Target, an acetyltransferase (GNAT) domain-containing protein from Eubacteriales: MCLNEEKWLSDKYEVRKLSESDIPDIFALCKENTLYYQYCPPFVTQDSIREDMNVLPPGKQMEDKHYIGFFDHNKLIAIMDLIERFPDEKTAFIGFFMTNVLIQKRGTVTVAQRIL
Starting binder, a nanobody: DVQLVESGGGLVQPGGSLRLSCAASGRTISTYTMGWFRQAPGKEREFVVAINAGGATDDAVSLEGRFTISRDNAKNTVYLQINSLRPEDTAVYYCASMPDIGGRIRTHPGWYEYWGQGTLVTVSS

Predicted structure:
């Protein structure tokens, strides 16, 4: 995951935590990234998004997890699953990052990365 | 309690092949993501390959497809087939498990709950 892209996105777009009510919009964004799921199966479902929003590595708490969205005029254009102080106290782990395909086509942001 | 036990390690020549086994007890593996990791002396533990409960697999790109995972749920065992062995593949190989959550395969070792003791693979130079 490239931290420079996170800073670029947060400088340009509105940022907020995503909730269960956002799942349809998250799904709409993810399902268009068919190339990602060819390399990183299985394909996304609304249930898999819900599970992803709540999953934690051993020893972490929900206070450490930030499932955030980047918005352009109320349109979700990127999502990021961020876990603070993981795997150690000096790092933040990006468990998932994906942008919509329109932003990818403009050559300004990388495609979603494999999750570490 | 859950136990993972690796076997099949040993000394092999470059270009050879080896099959490692990971037998699980105390838990059925059918609903779990199972992974293989390795650790060479002085290096951090690194991801090799994993298989989720649905049978989808994910392998480290740097290993060039030489490592293949399979599972046999009836025997509660996962396997690692290693082909075209190179001296840099010398490492202790670990089996690990985590719950299958959303089908997503996690490649960082911090996601995995249970670990075997490891089996040593040595590729002669």
């Amino acid at each position: 995951m490239c931290l420079n892209e996170e800073k670029w996105l947060s400088d340009k777009y509105e940022v907020r935590k995503l909730s269960e009510s956002d799942i349809p919009d998250i799904f709409a964004l993810c399902k268009e990234n068919t190339l990602y799921y060819q390399y990183c199966p299985p394909f996304v479902t609304q249930d898999s998004i819900r599970e992803d929003m709540n999953v934690l590595p051993p020893g972490k708490q929900m206070e450490d997890k930030h499932y955030i969205g980047f918005f352009d005029h109320n349109k979700l254009i990127a999502i990021m699953d961020l876990i603070e102080r993981f795997p150690d106290e000096k790092t933040a782990f990006i468990g998932f990052f994906m942008t919509n395909v329109l932003i990818q086509k403009r050559g300004t942001v990388t495609v979603a990365q494999r999750i570490l | 309690d859950v136990q993972l036990v690796e076997s099949g390690g040993g000394l092999v020549q470059p270009g050879g092949s080896l099959r490692l086994s990971c037998a699980a007890s105390g838990r059925t593996i059918s609903t779990y993501t199972m992974g293989w990791f390795r650790q060479a002396p002085g290096k951090e533990r690194e991801f090799v390959v994993a298989i989720n409960a649905g049978g989808a697999t994910d392998d480290a790109v740097s290993l060039e497809g030489r490592f293949t995972i399979s599972r046999d749920n009836a025997k509660n065992t996962v396997y690692l087939q290693i082909n075209s062995l190179r001296p840099e593949d010398t490492a202790v190989y670990y089996c690990a498990s985590m719950p299958d959550i959303g089908g997503r395969i996690r490649t960082h070792p911090g996601w995995y709950e249970y670990w075997g003791q490891g089996t040593l693979v040595t590729v002669s130079s």
The structures and the direction of every binding change below are computed predictions, and no measurement has confirmed them. Residues are numbered sequentially along each chain.

Does the G103V + R106L variant hold on to the target more tightly?

Result: Seemingly not; its grip is predicted to loosen, and the starting nanobody stays the working design. Both residues sit in CDR3. In the working design, R106 forms a salt bridge with target D52, hydrogen-bonds to the backbone of G95 and rests against I115, while G103 lies lightly near P41 and P42. The variant's modelled placement is too uncertain to read new contacts from. Leucine has no charge with which to replace the salt bridge, but V103 arrives in the same round, so the blame can't be assigned.

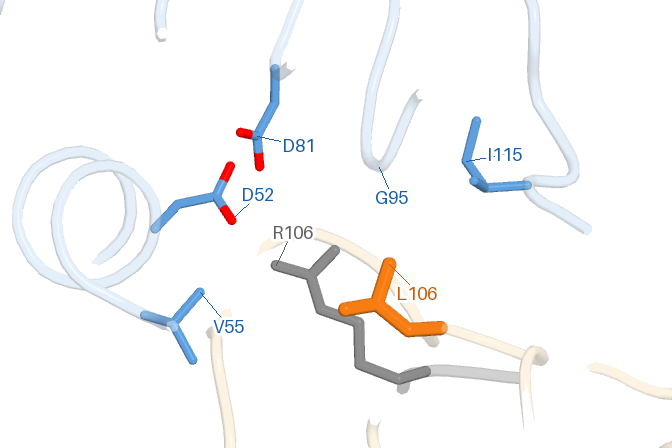
Close-up of the R106L swap, with the old side chain gray, the new one orange and target residues D52, V55, D81, G95 and I115 blue. Each close-up shows one of several predicted models, with close polar atoms joined by dashes; the discussion ignores those that don't recur across predictions.

Is binding impaired by D59E + G102F?

Result: Yes, impaired, by prediction, so the working design is unchanged. D59, in CDR2, only brushes target R114, and glutamate keeps its negative charge. G102, in CDR3, offers a backbone hydrogen bond to target E51. Phenylalanine puts a large ring where there was no side chain, which may be awkward beside E51. The model gives no dependable pose for the variant, so this remains an inference.

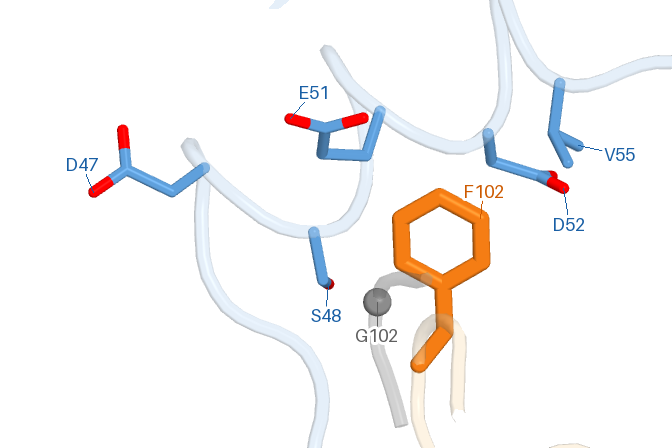
Close-up of the G102F swap, with target residues D47, S48, E51, D52 and V55.

Is R104L + G110I an upgrade?

Result: No, a predicted downgrade; the working design stands. R104, in CDR3, pairs its positive charge with target D52 and also lies against F96 and I115. Leucine can still offer a greasy surface, but not the charge, and that is a likely reason for the drop. G110, also in CDR3, sits close to P57, P58 and F86, where isoleucine adds bulk. The two swaps are not separated, and the variant's own contacts can't be trusted.

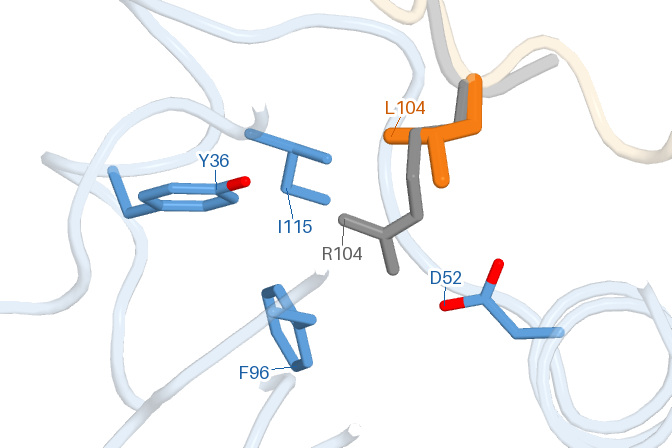
Close-up of the R104L swap, the variant laid onto the earlier design's pose, with target residues Y36, D52, F96 and I115.

Is binding to the target enhanced by the R106M + T107D variant?

Result: No, diminished, the prediction says, and nothing is carried forward. R106 again gives up its salt bridge with target D52 and its hydrogen bond to the backbone of G95, since methionine is uncharged. Its CDR3 neighbor T107 hydrogen-bonds to the backbone of I115 and rests on L116. Aspartate brings a negative charge to that greasy neighborhood, which may be unwelcome. Without a reliable pose, the share of each swap is unknown.

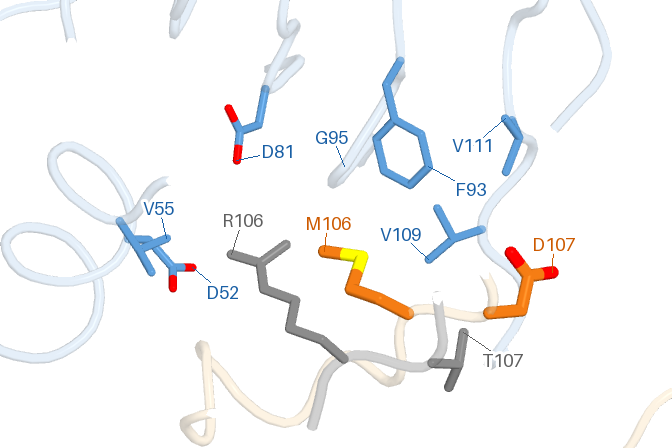
Close-up of the R106M and T107D swaps, with target residues D52, V55, D81, F93, G95, V109 and V111.

Before I put G102H + W111Y on the order sheet, tell me: does it hurt binding to the target?

Result: Yes, binding is predicted to suffer, and the working design remains. W111, in CDR3, fills a greasy patch formed by target V55, L56, P57, I83, F86 and F93. Tyrosine is aromatic too, but smaller and more polar, so it probably covers that patch less well. Meanwhile G102 becomes histidine, another ring beside E51. The variant has no settled pose to show which swap matters more.

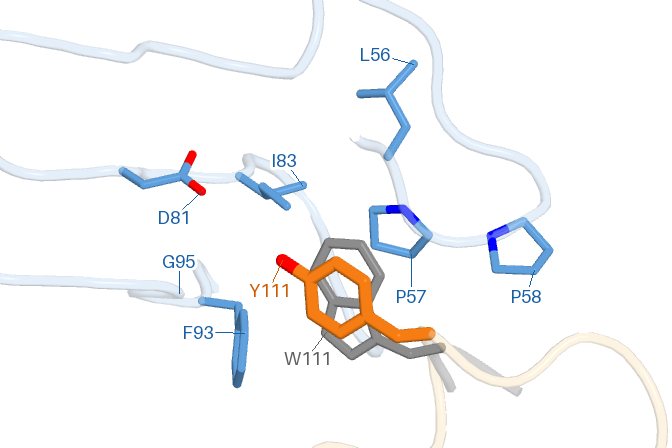
Close-up of the W111Y swap, with target residues L56, P57, P58, D81, I83, F93 and G95.

Would you kindly tell me whether the R106A + G110F variant is a gain or a loss for binding, in your view?

Result: Seemingly a loss, as modelled; the working design is kept. Alanine removes nearly all of R106's side chain, and with it the means to reach target D52 and the backbone of G95. At G110, phenylalanine brings a large ring close to P57, P58 and F86. A greasy ring might seem to suit those neighbors, yet the pair gives no convincing pose, and crowding is only one possible explanation.

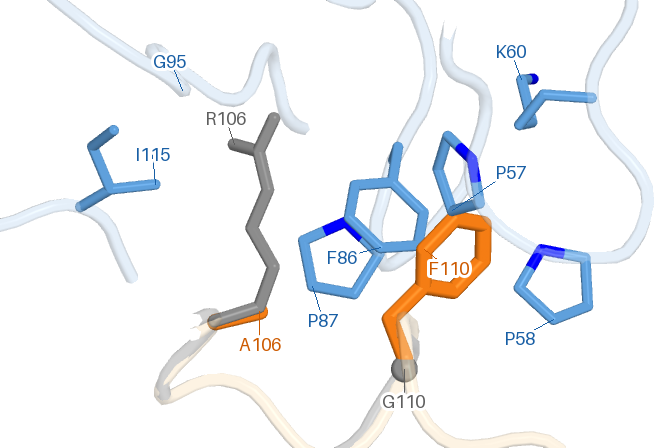
Close-up of the G110F and R106A swaps, the variant laid onto the earlier design's pose, with target residues P57, P58, K60, F86, P87, G95 and I115.

Does the G103I + W111Q variant hold on to the target more tightly?

Result: Seemingly not; its grip is expected to loosen, so the working design stays put. Glutamine is polar and has no ring, a poor match for the greasy patch that W111 covers from V55 to F93. That mismatch is a plausible cause. G103I also adds bulk near target P41 and P42, and the uncertain pose leaves its effect unresolved.

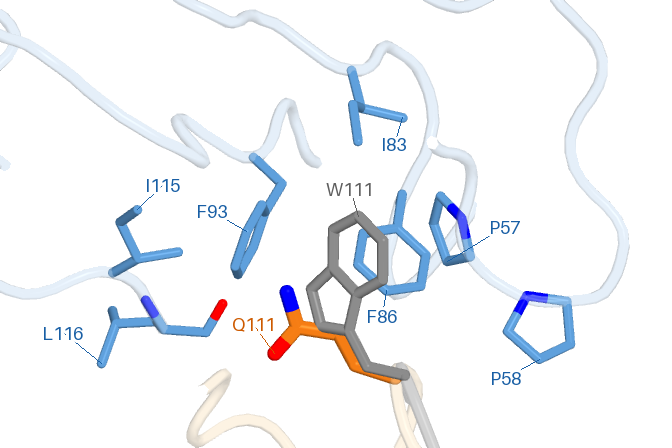
Close-up of the W111Q swap, the variant laid onto the earlier design's pose, with target residues P57, P58, I83, F86, F93, I115 and L116.

Is binding impaired by I101T + G102M?

Result: Not at all; it's predicted to be greatly enhanced, and this variant becomes the working design. M102 keeps the backbone hydrogen bond to target E51 and now also covers D47, S48 and E51. T101 stays against E51 but leaves V55. Elsewhere, R104 gains a salt bridge with D81 and a hydrogen bond to the backbone of G95. There are losses too: D58 lets go of R114, R106 of the G95 backbone, and W111 of F93. The added contacts at 102 and 104 may outweigh them, though the two swaps can't be credited separately.

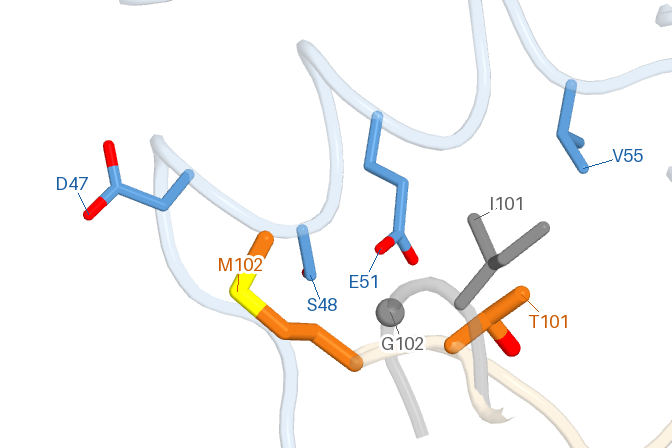
Close-up of the G102M and I101T swaps, with target residues D47, S48, E51 and V55.

Is M102G + I105L an upgrade?

Result: No, a downgrade, by prediction; M102 and I105 both stay. Glycine keeps the backbone hydrogen bond to target E51 but gives up the side-chain contact with D47 and S48. L105, in CDR3, gains a backbone hydrogen bond to R114, and D58 recovers its salt bridge there. T101 trades E51 for V55, and R104 loses its bond to the G95 backbone. Lost side-chain cover at 102 may contribute, but the mixed contacts don't settle the matter.

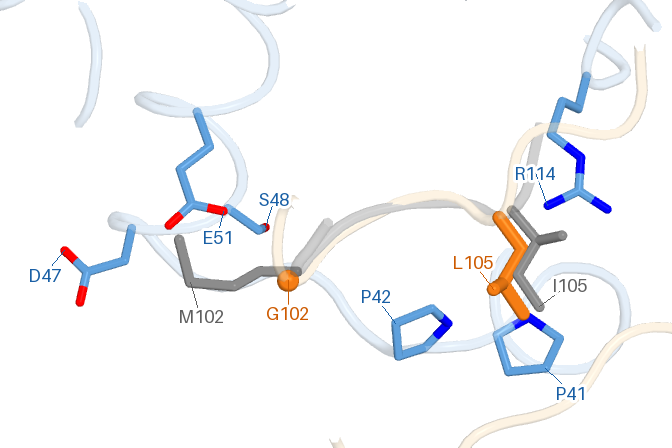
Close-up of the M102G and I105L swaps, with target residues P41, P42, D47, S48, E51 and R114.

Is binding to the target enhanced by the D58S + T101I variant?

Result: No, diminished, according to the model, and the working design carries on. I101 actually touches more of the target, reaching E51, D52 and V55, and W111 regains F93. But the whole pose shifts: M102 loses its backbone bond to E51, and R104 loses its salt bridge with D81. In CDR2, S58 drops the light touch D58 had on Y39. The lost polar links probably cost more than the greasy contacts repay.

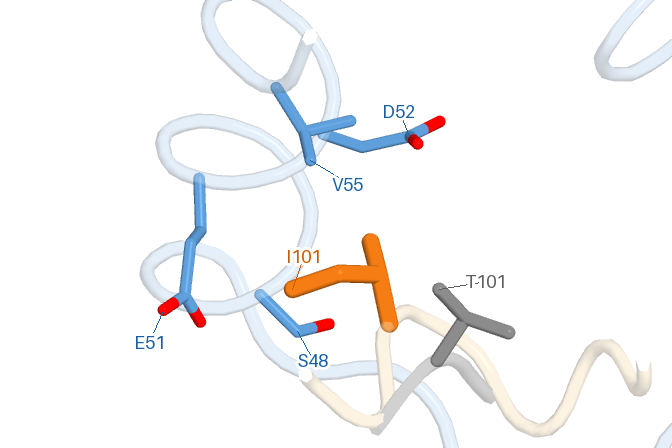
Close-up of the T101I swap, the old binder laid onto the new pose, with target residues S48, E51, D52 and V55.

Before I put M102G + R106Q on the order sheet, tell me: does it hurt binding to the target?

Result: No, it's predicted to help, and the pair enters the working design. This is a puzzle. G102 now only grazes target S48 and E51, and Q106 has given up the salt bridge with D52 for a light touch on V55. In partial return, R104 packs against D52 and adds a backbone hydrogen bond to it, while T101 moves from E51 to V55. The contacts don't clearly explain the gain, nor which swap brings it.

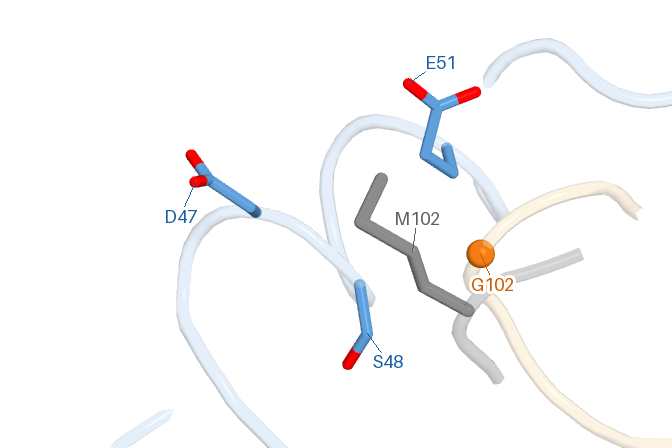
Close-up of the M102G swap, with target residues D47, S48 and E51.

Would you kindly tell me whether the D58E + M98R variant is a gain or a loss for binding, in your view?

Result: Seemingly a gain, as computed, and both swaps are carried forward. In CDR2, D58 only skims target Y39 and C40; the longer E58 settles against C40. In CDR3, M98 has no steady partner, and R98 comes just within reach of V55 and L56. The firmer contact at 58 may help, but these are small changes and the credit is shared.

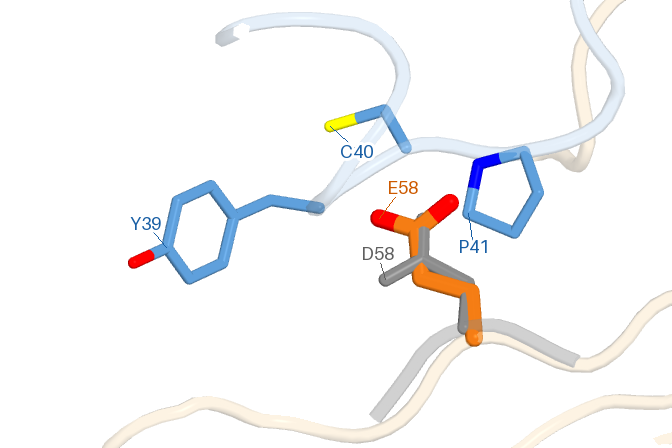
Close-up of the D58E swap, with target residues Y39, C40 and P41.

Does the N52D + R104Q variant hold on to the target more tightly?

Result: Seemingly not; its grip is predicted to become far looser, and the working design is untouched. R104 holds salt bridges with both target D52 and D81 and lies against F96. Q104 keeps the backbone bond to D52 and finds hydrogen bonds to Y36 and the backbone of G95, but it has no charge to pair with the two aspartates. That loss is the likeliest cause. D52 of the binder, in CDR2, grazes target P42 just as N52 does, though its part isn't isolated.

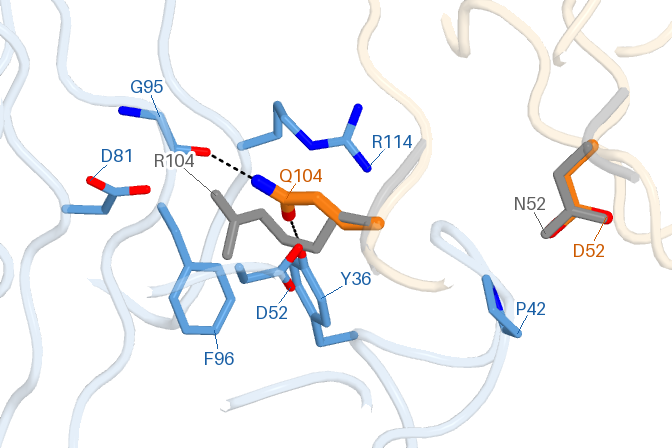
Close-up of the R104Q and N52D swaps, with target residues Y36, P42, D52, D81, G95, F96 and R114.

Is binding impaired by G102A + E113K?

Result: No, it's preserved, by prediction; with no clear gain, the working design stays as it is. A102 packs on target S48 and regains the backbone hydrogen bond to E51. At the end of CDR3, E113 rests on P58, while K113 merely grazes it. A small gain and a small loss may cancel out.

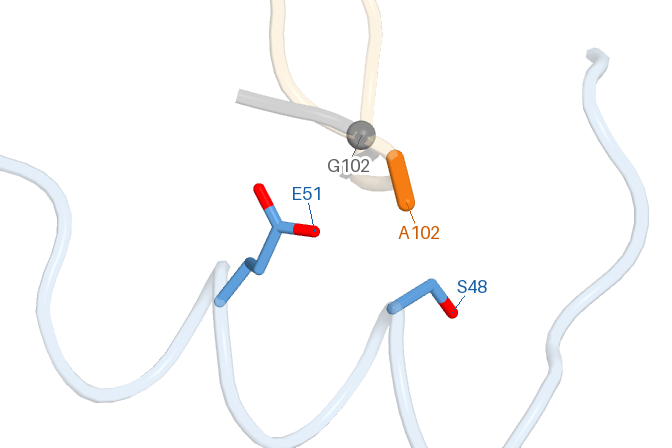
Close-up of the G102A swap, with target residues S48 and E51.

Is E58Q + G102Q an upgrade?

Result: Yes, a predicted upgrade, and it becomes the working design. Q102 packs on target S48 and E51 and hydrogen-bonds to E51 through both its backbone and its side chain. A polar, uncharged side chain suits the acidic E51, which plausibly helps. Q58 keeps the contact with C40 without glutamate's charge. The two swaps are still judged only as a pair.

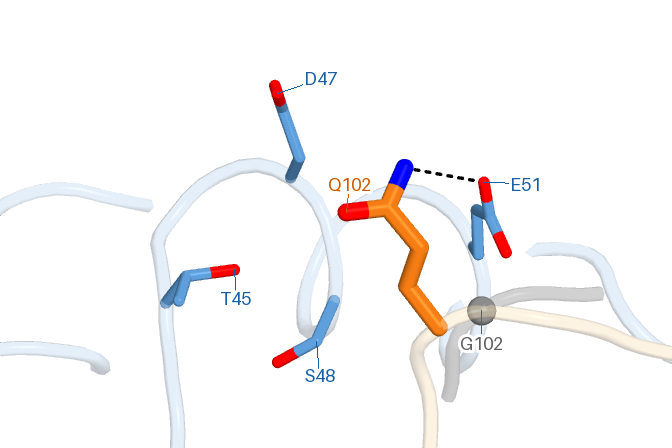
Close-up of the G102Q swap, with target residues T45, D47, S48 and E51.

Is binding to the target enhanced by the T101R + R104S variant?

Result: No, it's predicted to be far weaker, and the working design is kept. Serine is short and uncharged, so it can't replace R104's salt bridges with target D52 and D81, a likely reason for the large drop. T101 lightly touches E51 and V55, and what arginine does there is unclear because the pose is unreliable.

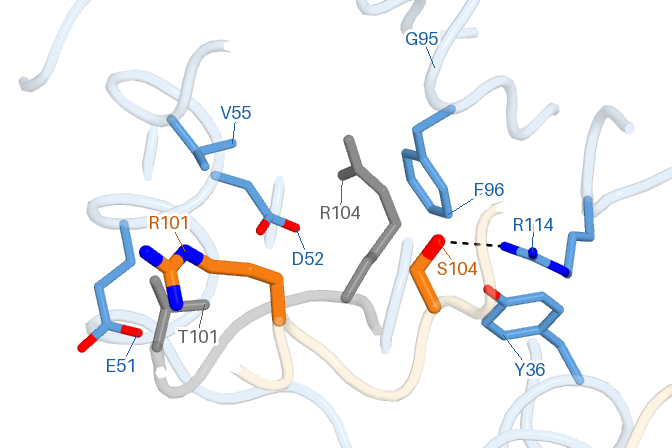
Close-up of the R104S and T101R swaps, with target residues Y36, E51, D52, V55, G95, F96 and R114.

The best design overall is therefore the E58Q + G102Q variant, predicted to bind far better than the starting nanobody: DVQLVESGGGLVQPGGSLRLSCAASGRTISTYTMGWFRQAPGKEREFVVAINAGGATQDAVSLEGRFTISRDNAKNTVYLQINSLRPEDTAVYYCASRPDTQGRIQTHPGWYEYWGQGTLVTVSS

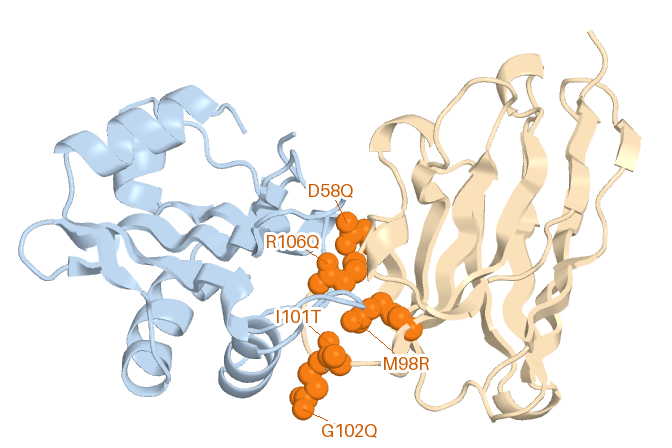
The whole final complex, with the target pale blue, the binder pale orange and the side chains that differ from the start shown as orange spheres.

What does this target want from a binder? The predictions favor a positive charge at 104, facing target D52 and D81: leucine, glutamine and serine all lose there, though always with a partner swap. They favor tryptophan at 111 for the greasy patch around V55, L56, P57, I83 and F86; tyrosine and glutamine both fall in losing pairs.

At 102, beside S48 and E51, a flexible or polar side chain looks better than a ring. Methionine and glutamine appear in winning pairs, phenylalanine and histidine in losing ones, and alanine in a neutral one. At 58, glutamate or glutamine resting on C40 seems preferable to serine.

Position 106 calls for caution: leucine, methionine and alanine lose in the early design, yet glutamine joins a later gain, so its salt bridge isn't clearly essential. Bulk at 103 or 110 and a negative charge at 107 are best avoided, with the reservation that none was tried alone.